# Side-chain substitutions in an antibody Fv against a Pseudomonadota ATP-binding protein

The target is an ATP-binding protein from Pseudomonadota, possibly a single domain of it.

Target sequence: MNIQIADITLHIDESLDAENRARIETAIRAVDGVVSVHAQTDRPHLMIVGYNPEKTSSAAILEAATAQGIHAELIGL

Starting Fv, with the heavy and light chains each numbered sequentially: VH: EVQLVESGGGLVQPGGSLRLSCVASGFTFSDYNMNWVRQAPGKGLEWLSYISYGGYITYYADSVKGRFTISRDNAKNSMYLQMNSLRAEDTAVYYCVRRPVPTSREPYPNYLDSWGQGTLVTVSS VL: DIVMTQSPLSLPVTPGEPASISCRSSQSLGSSDNHFLDWYLQKPGQSPQLLIYLVSNRFSGVPDRFSGSGSGTDFTLKISRVEAEDVGVYYCMQSLPPSTFGQGTRLEIK

Modelled complex:
Amino acid sequence: MNIQIADITLHIDESLDAENRARIETAIRAVDGVVSVHAQTDRPHLMIVGYNPEKTSSAAILEAATAQGIHAELIGL
Amino acid sequence: EVQLVESGGGLVQPGGSLRLSCVASGFTFSDYNMNWVRQAPGKGLEWLSYISYGGYITYYADSVKGRFTISRDNAKNSMYLQMNSLRAEDTAVYYCVRRPVPTSREPYPNYLDSWGQGTLVTVSS
Amino acid sequence: DIVMTQSPLSLPVTPGEPASISCRSSQSLGSSDNHFLDWYLQKPGQSPQLLIYLVSNRFSGVPDRFSGSGSGTDFTLKISRVEAEDVGVYYCMQSLPPSTFGQGTRLEIK
Repeated sequence: MNIQIADITLHIDESLDAENRARIETAIRAVDGVVSVHAQTDRPHLMIVGYNPEKTSSAAILEAATAQGIHAELIGL
Repeated sequence: EVQLVESGGGLVQPGGSLRLSCVASGFTFSDYNMNWVRQAPGKGLEWLSYISYGGYITYYADSVKGRFTISRDNAKNSMYLQMNSLRAEDTAVYYCVRRPVPTSREPYPNYLDSWGQGTLVTVSS
Repeated sequence: DIVMTQSPLSLPVTPGEPASISCRSSQSLGSSDNHFLDWYLQKPGQSPQLLIYLVSNRFSGVPDRFSGSGSGTDFTLKISRVEAEDVGVYYCMQSLPPSTFGQGTRLEIK
């Protein structure tokens, strides 16, 4: 089975503490087709999301994040 | 002027179905997250459902999960609520409600800033 | 779902006196930011309107006699001097979806 994985970077405008960052990551991971969410402590405004583009999209991932009450945009296409 | 106009309410028997519509005007509908909220006669507000501006993300209150489905058609400036397996306790005025969208520069855009006038659903034998 | 509990449920007030409404959540709404707690007023015969968002921010056009405060599980709406046009039902809401309203507090002039 071949699974094509796409990556996208979210930029989050807010300065998130660890609790709020975890909440956003959980919301993104709940999207069917998301396979990874990675945030580095030295890049606190960025999240890197790996996903299966046959199951979901960068738009759905963005909207999962913004539903959590933060401002975000997609970068690094 | 922001306007939200609900329609599709009426009398329905228990176990029946109804589809509510909300037509929006006076703002760019596709920028806004949308909600349904209801109020039973003489009772308080109950939040029911959320749909994101692109329609990809939905949430439901436990009381309606599995029975109600929110959807939107941005080309028609419209939001919908499909209500199945209706019960007497679903009798209420149903409001279409707007939330801010993440393309706004406002911090934390989750408040409910604009409400329709509501449409009445009566579930009775 | 998070349960929001308001007290009192009925609040008779003499005009010109202060009023205070309590809202308590079944879970903490955050440790470092209590961002997602709003207050709404439903005046008689009207749809609800936003008063306060993110605990303490007054929405545009809301008089400064309204103030909000709180953290964790306990939140308060205060009206420094009640006026006749303040009559109605006040609701707190936890605003992250799935969202929840409190039961409402009916403010009346006695």

Every structure and binding outcome here is a computed prediction, with no measurement behind it.

## 1. Heavy I57H and light L96E

The variant carrying heavy I57H and light L96E ranked far lower than the starting design. Heavy Ile57, in CDR-H2, had rested against the target's Glu63 and Ala64, and light Leu96, in CDR-L3, against its Arg23 and Gln68. The variant could not be placed reliably on the target, so its contacts are unknown.

Both substitutions made a hydrophobic contact polar. A glutamate might look like a good partner for Arg23, but charge is costly to bury without a well-aligned salt bridge. Either change could have caused the drop.

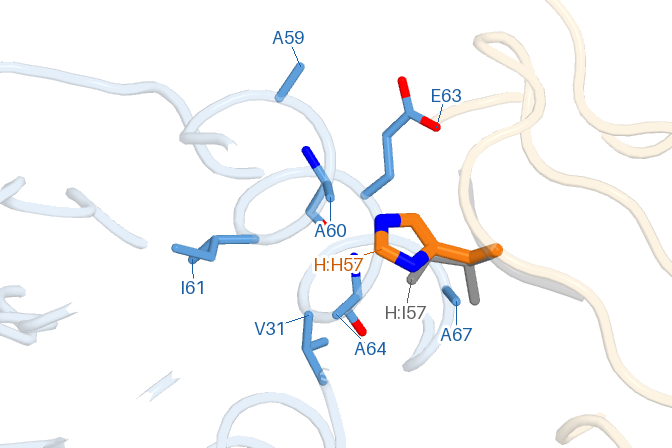
Heavy I57H laid onto the earlier pose near target Glu63 and Ala64, with the old side chain gray, the new one orange and target residues blue. In every panel, a dashed line is a polar contact in that particular model; only those that persist from model to model count as bonds in the text.

## 2. Light D33S

Light D33S left the ranking about where it was. Asp33, in CDR-L1, had no consistent contact with the target, and serine only grazed the target's Asp17 and Asn20. Removing a negative charge near Asp17 might have helped, but the position seemed too peripheral to matter. The starting design was kept.

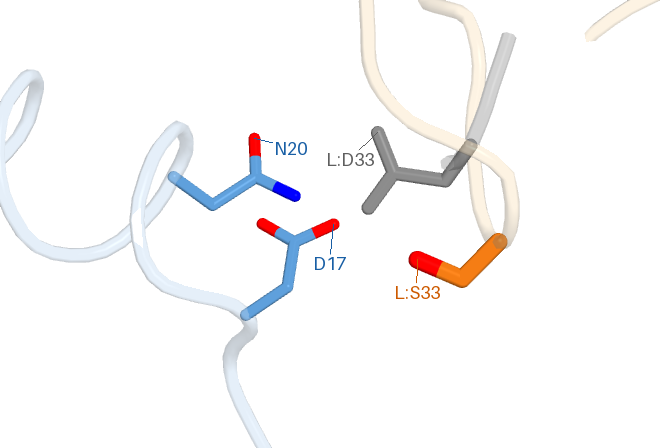
Light D33S beside target Asp17 and Asn20.

## 3. Heavy G54N and light D33S

Combining heavy G54N with light D33S was computed to be highly unfavorable. The backbone of heavy Gly54, in CDR-H2, had formed a hydrogen bond with the target's Glu63, and the variant yielded no trustworthy complex.

Since light D33S had been neutral alone, G54N was the likely cause. Glycine allows tight turns and close approaches, and an added side chain may have crowded Glu63 or bent the loop away from it.

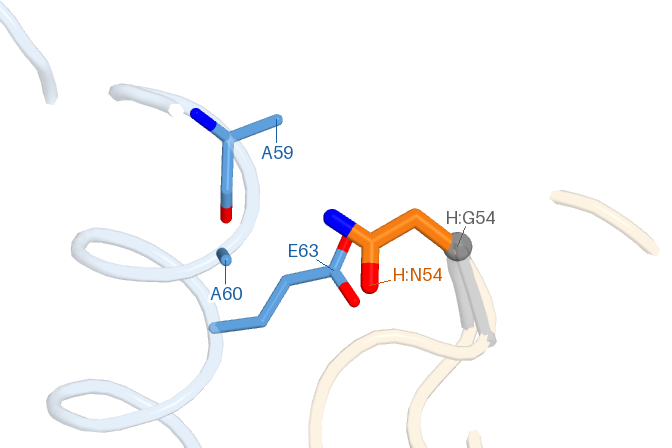
Heavy G54N laid onto the earlier pose, with target Ala59, Ala60 and Glu63.

## 4. Heavy E106Y

With heavy E106Y, the model found binding about as likely as before. Glu106, in CDR-H3, had made no lasting contact, whereas the tyrosine settled against the target's Glu14, Leu16 and Ile70. An aromatic ring suits those last two hydrophobic side chains, so the contacts do not explain the lack of gain. The substitution was not carried forward.

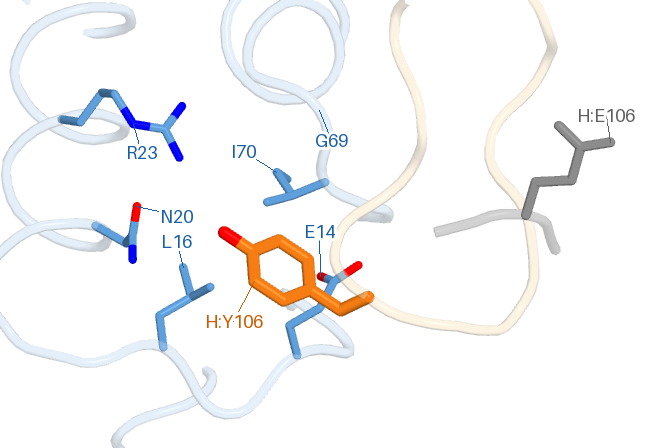
Heavy E106Y near target Glu14, Leu16 and Ile70, with the old binder laid onto the new pose.

## 5. Light F36L

The light F36L variant was expected to be a weaker binder than the starting design. Phe36, in CDR-L1, had lain against the target's Gly69, while leucine only brushed Arg23 and Gln68. Glycine leaves its backbone exposed, which a flat ring can cover well. The shorter, branched leucine probably could not fill the same space.

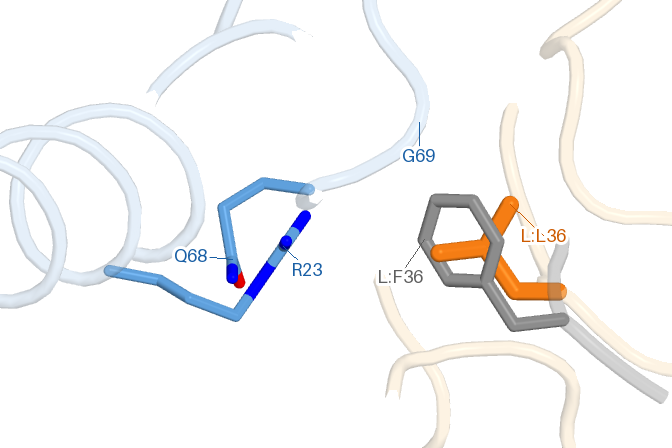
Light F36L with target Arg23, Gln68 and Gly69.

## 6. Heavy S52E

Heavy S52E ranked far below the starting design. Ser52, in CDR-H2, had sat snugly against the target's Glu63 and hydrogen-bonded to it. With glutamate there, no dependable binding pose emerged. The likely reason is that a small hydrogen-bond donor gave way to a longer, negative side chain facing another negative charge.

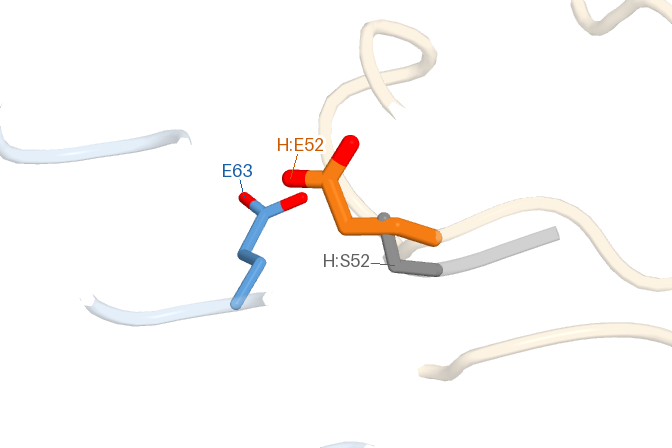
Heavy S52E laid onto the earlier pose beside target Glu63.

## 7. Heavy Y50K and Y53V

Heavy Y50K and Y53V together made binding much less likely, by the model. These CDR-H2 tyrosines had leaned on the same target helix, Tyr50 on Ala67 and Tyr53 on Glu63. The variant's position on the target was left uncertain.

Lysine would bring a charge to a nonpolar alanine, and valine has far less reach than tyrosine. Both are plausible liabilities, and this variant could not separate them.

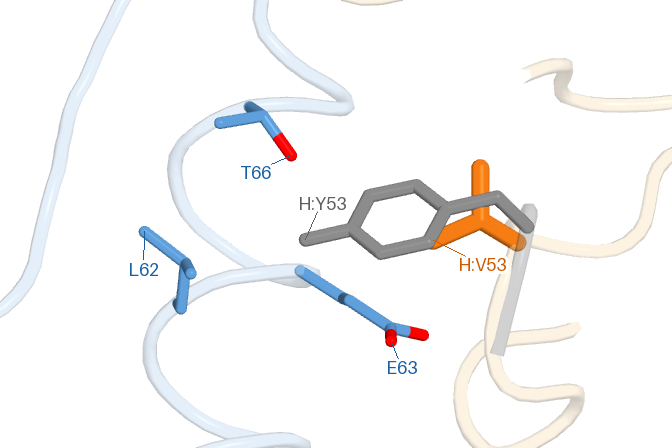
Heavy Y53V laid onto the earlier pose, with target Leu62, Glu63 and Thr66.

## 8. Heavy N110Y and light S32G

The pairing of heavy N110Y and light S32G was expected to be a much weaker binder. Heavy Asn110, in CDR-H3, had only skimmed the target's Ala67 and Gly69. Tyrosine pressed against Gly69 and hydrogen-bonded to the backbone of Thr66 and Gly69. Light Ser32, in CDR-L1, had faintly touched the target's Asp17 and Asn20, and glycine kept only the touch on Asn20.

The target's Arg23 also gained a hydrogen bond from light Ser31 and lost its packing with light Leu96. The bulky ring may have shifted the fit, or glycine may have loosened CDR-L1, but the contacts give no clear explanation for so large a fall.

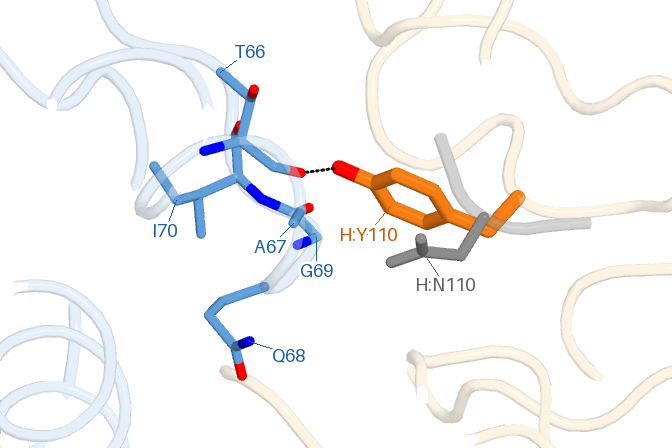
Heavy N110Y beside the target stretch from Thr66 to Ile70.

## 9. Heavy R105G

Heavy R105G was computed to be roughly neutral. Arg105, in CDR-H3, had made only glancing contact with the target's His71, and glycine made none that persisted. The long, charged side chain apparently contributed little, and the starting design remained the best so far.

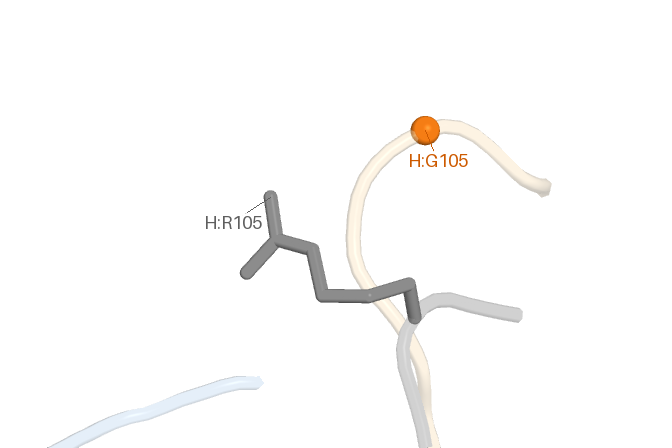
Heavy R105G with the old binder laid onto the new pose and no target residue close enough to be drawn.

## 10. Heavy N110L

Heavy N110L ranked higher than the starting design and became the best design so far. Where asparagine had hardly reached the target's Ala67 and Gly69, leucine packed against Gln68 and Gly69, where the helix ends. Other CDR-H3 contacts appeared too: heavy Pro102 met the target's Gly69, heavy Pro107 met Glu14, and heavy Tyr108 hydrogen-bonded to Asn20.

A medium-sized nonpolar side chain probably filled the gap and helped seat the whole loop. Tyrosine had also reached Gly69, but it was bulkier and came with a second substitution, so the two cannot be compared cleanly.

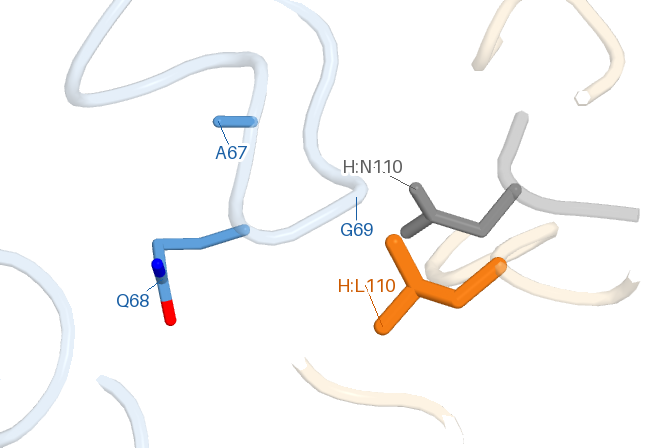
Heavy N110L with target Ala67, Gln68 and Gly69.

## 11. Heavy Y59D and P102D

Added to the N110L design, heavy Y59D and P102D were computed to be strongly unfavorable. Tyr59, in CDR-H2, had been in light contact with the target's Ala67 and Gln68, and aspartate lost even that. Pro102, in CDR-H3, had covered the target's Gly69 and Ile70, while its replacement lay against His71. Heavy Pro107 also came away from the target's Glu14.

Aspartate offers neither tyrosine's reach nor proline's rigidity, and two new negative charges may be unwelcome on an acidic target. Their individual effects are unknown.

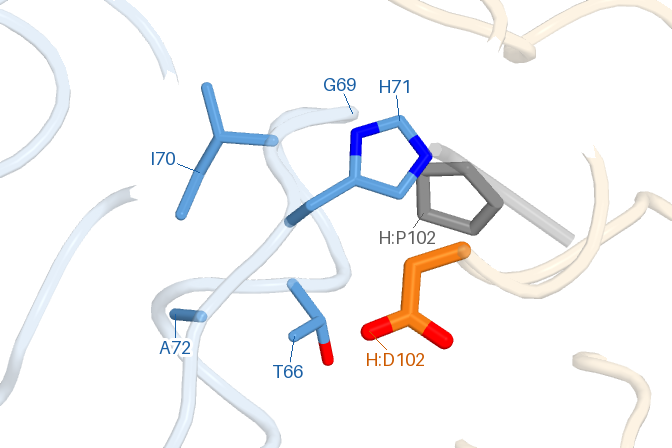
Heavy P102D near target Gly69, Ile70 and His71.

## 12. Heavy Y56I and light F36Y

The variant with heavy Y56I and light F36Y ranked far lower than the best design so far. Like the tyrosine before it, heavy Ile56 in CDR-H2 packed against the target's Ala59, Ala60 and Glu63 and bonded to Glu63 through its backbone. Light Tyr36 lay against the target's Arg23, as Phe36 did in the N110L design.

The differences were elsewhere. Heavy Tyr108 lost its hydrogen bond to the target's Asn20, and light Ser31 lost its bond to Asp17 and its packing on Glu19. Light Ser31 and Ser32 gained backbone hydrogen bonds to Glu19. The extra hydroxyl may have nudged CDR-L1, or isoleucine may have covered the alanines less fully, but the local contacts do not account for the result.

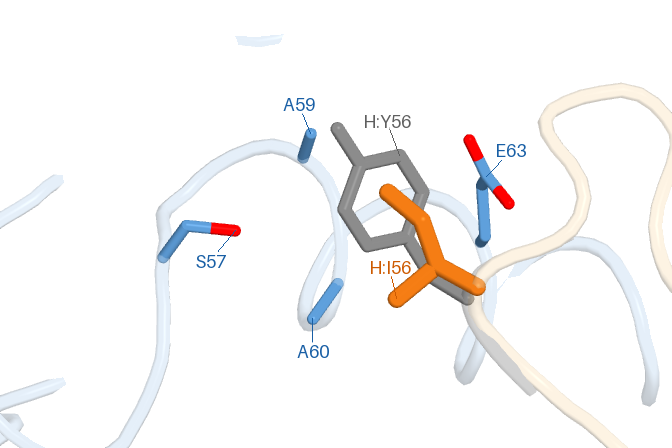
Heavy Y56I with target Ala59, Ala60 and Glu63.

## 13. Heavy Y56V and P107V

By the model, heavy Y56V with P107V was far less likely to bind than the N110L design. Tyr56 had spanned the target's Ala59, Ala60 and Glu63, and Pro107, in CDR-H3, had rested on Glu14. No convincing pose was found for the variant.

Valine may be too small to cover that helix face, and losing proline may have altered CDR-H3. Both variants that shrank Tyr56 fared poorly, which hints that its ring matters, though each carried another substitution.

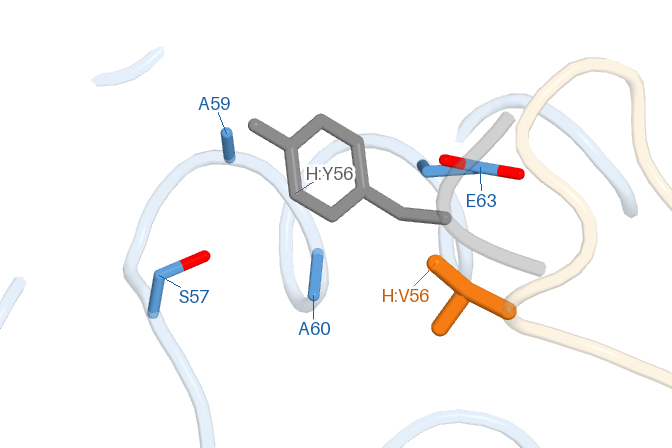
Heavy Y56V with target Ala59, Ala60 and Glu63.

## 14. Heavy P107R and light P97L

Heavy P107R with light P97L was expected to be a stronger binder than the N110L design, and it became the best design so far. Heavy Arg107 packed against the target's Glu14, as proline had. Its positive charge suits that acidic neighbor, although no salt bridge was seen. In CDR-L3, light Pro97 had scarcely reached the target's Ala67, and leucine made firm contact with it.

Better charge matching, fuller nonpolar packing or both could explain the gain. Proline was evidently not essential at heavy position 107, at least in this combination.

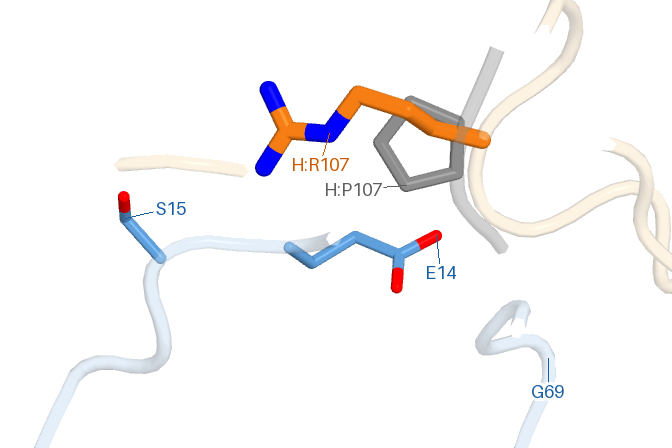
Heavy P107R near target Glu14, Ser15 and Gly69.

## 15. Heavy Y108D

Heavy Y108D was computed to be very unfavorable relative to the best design so far. Tyr108, in CDR-H3, had hydrogen-bonded to the target's Asn20, formed a backbone-to-backbone bond with Gly69, and packed against Gly69 and Ile70. Aspartate kept none of this and lay against His71 instead.

Light Asn34 also lost its hydrogen bond to the target's Asn20, and light Phe36 its contact with Arg23. The tyrosine seems to have linked two parts of the target surface and steadied the neighboring light chain, a job too large for a short, charged side chain.

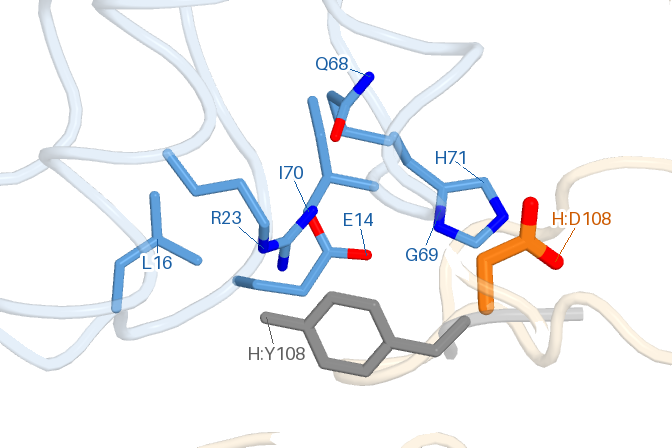
Heavy Y108D with target Gly69, Ile70 and His71 among the surrounding residues.

## What the predictions favor against this target

The best design overall was variant 14, carrying heavy N110L, heavy P107R and light P97L. It ranked far higher than the start, and its interface was modeled with confidence.

Final sequences: VH: EVQLVESGGGLVQPGGSLRLSCVASGFTFSDYNMNWVRQAPGKGLEWLSYISYGGYITYYADSVKGRFTISRDNAKNSMYLQMNSLRAEDTAVYYCVRRPVPTSRERYPLYLDSWGQGTLVTVSS VL: DIVMTQSPLSLPVTPGEPASISCRSSQSLGSSDNHFLDWYLQKPGQSPQLLIYLVSNRFSGVPDRFSGSGSGTDFTLKISRVEAEDVGVYYCMQSLLPSTFGQGTRLEIK

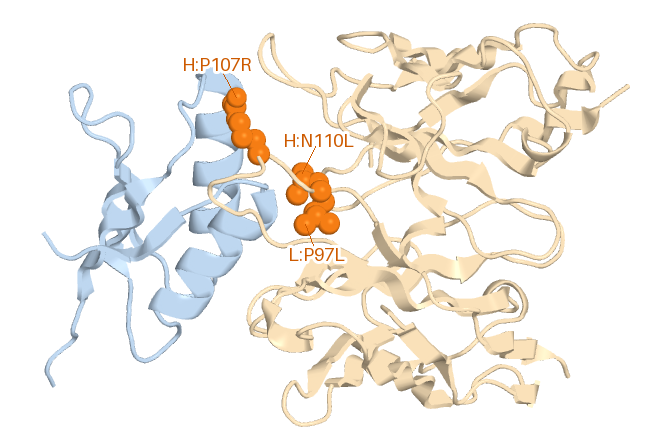
The final complex, with the target pale blue, the binder pale orange and the side chains that differ from the start as orange spheres.

Along the target helix from Ala59 to Gln68, the predictions favor a close fit around Glu63. That means a small hydrogen-bond donor at heavy 52 and glycine at heavy 54. The surrounding heavy Tyr50, Tyr53, Tyr56, Ile57 and Tyr59 supply aromatic and nonpolar cover, although they were changed only in pairs of substitutions.

From the target's Ala67 to Ile70, the model prefers nonpolar packing. Leucine at heavy 110 has the clearest support, with heavy Pro102 and light Leu97 also packing there. Heavy 108 appears to need a large side chain like tyrosine, able to cover Gly69 and Ile70 while bonding to Asn20. Nearby, phenylalanine was preferred to leucine at light 36, where it joined light Leu96 against the target's Arg23. Arginine at heavy 107 is a plausible match for the target's Glu14.

The predictions argue against adding acidic side chains at the interface, especially at heavy 52 and 108, against giving heavy 54 a side chain, and against shrinking the contacting aromatics. The substitutions tried at light 33 and heavy 105 and 106 made little difference, even where they added contacts.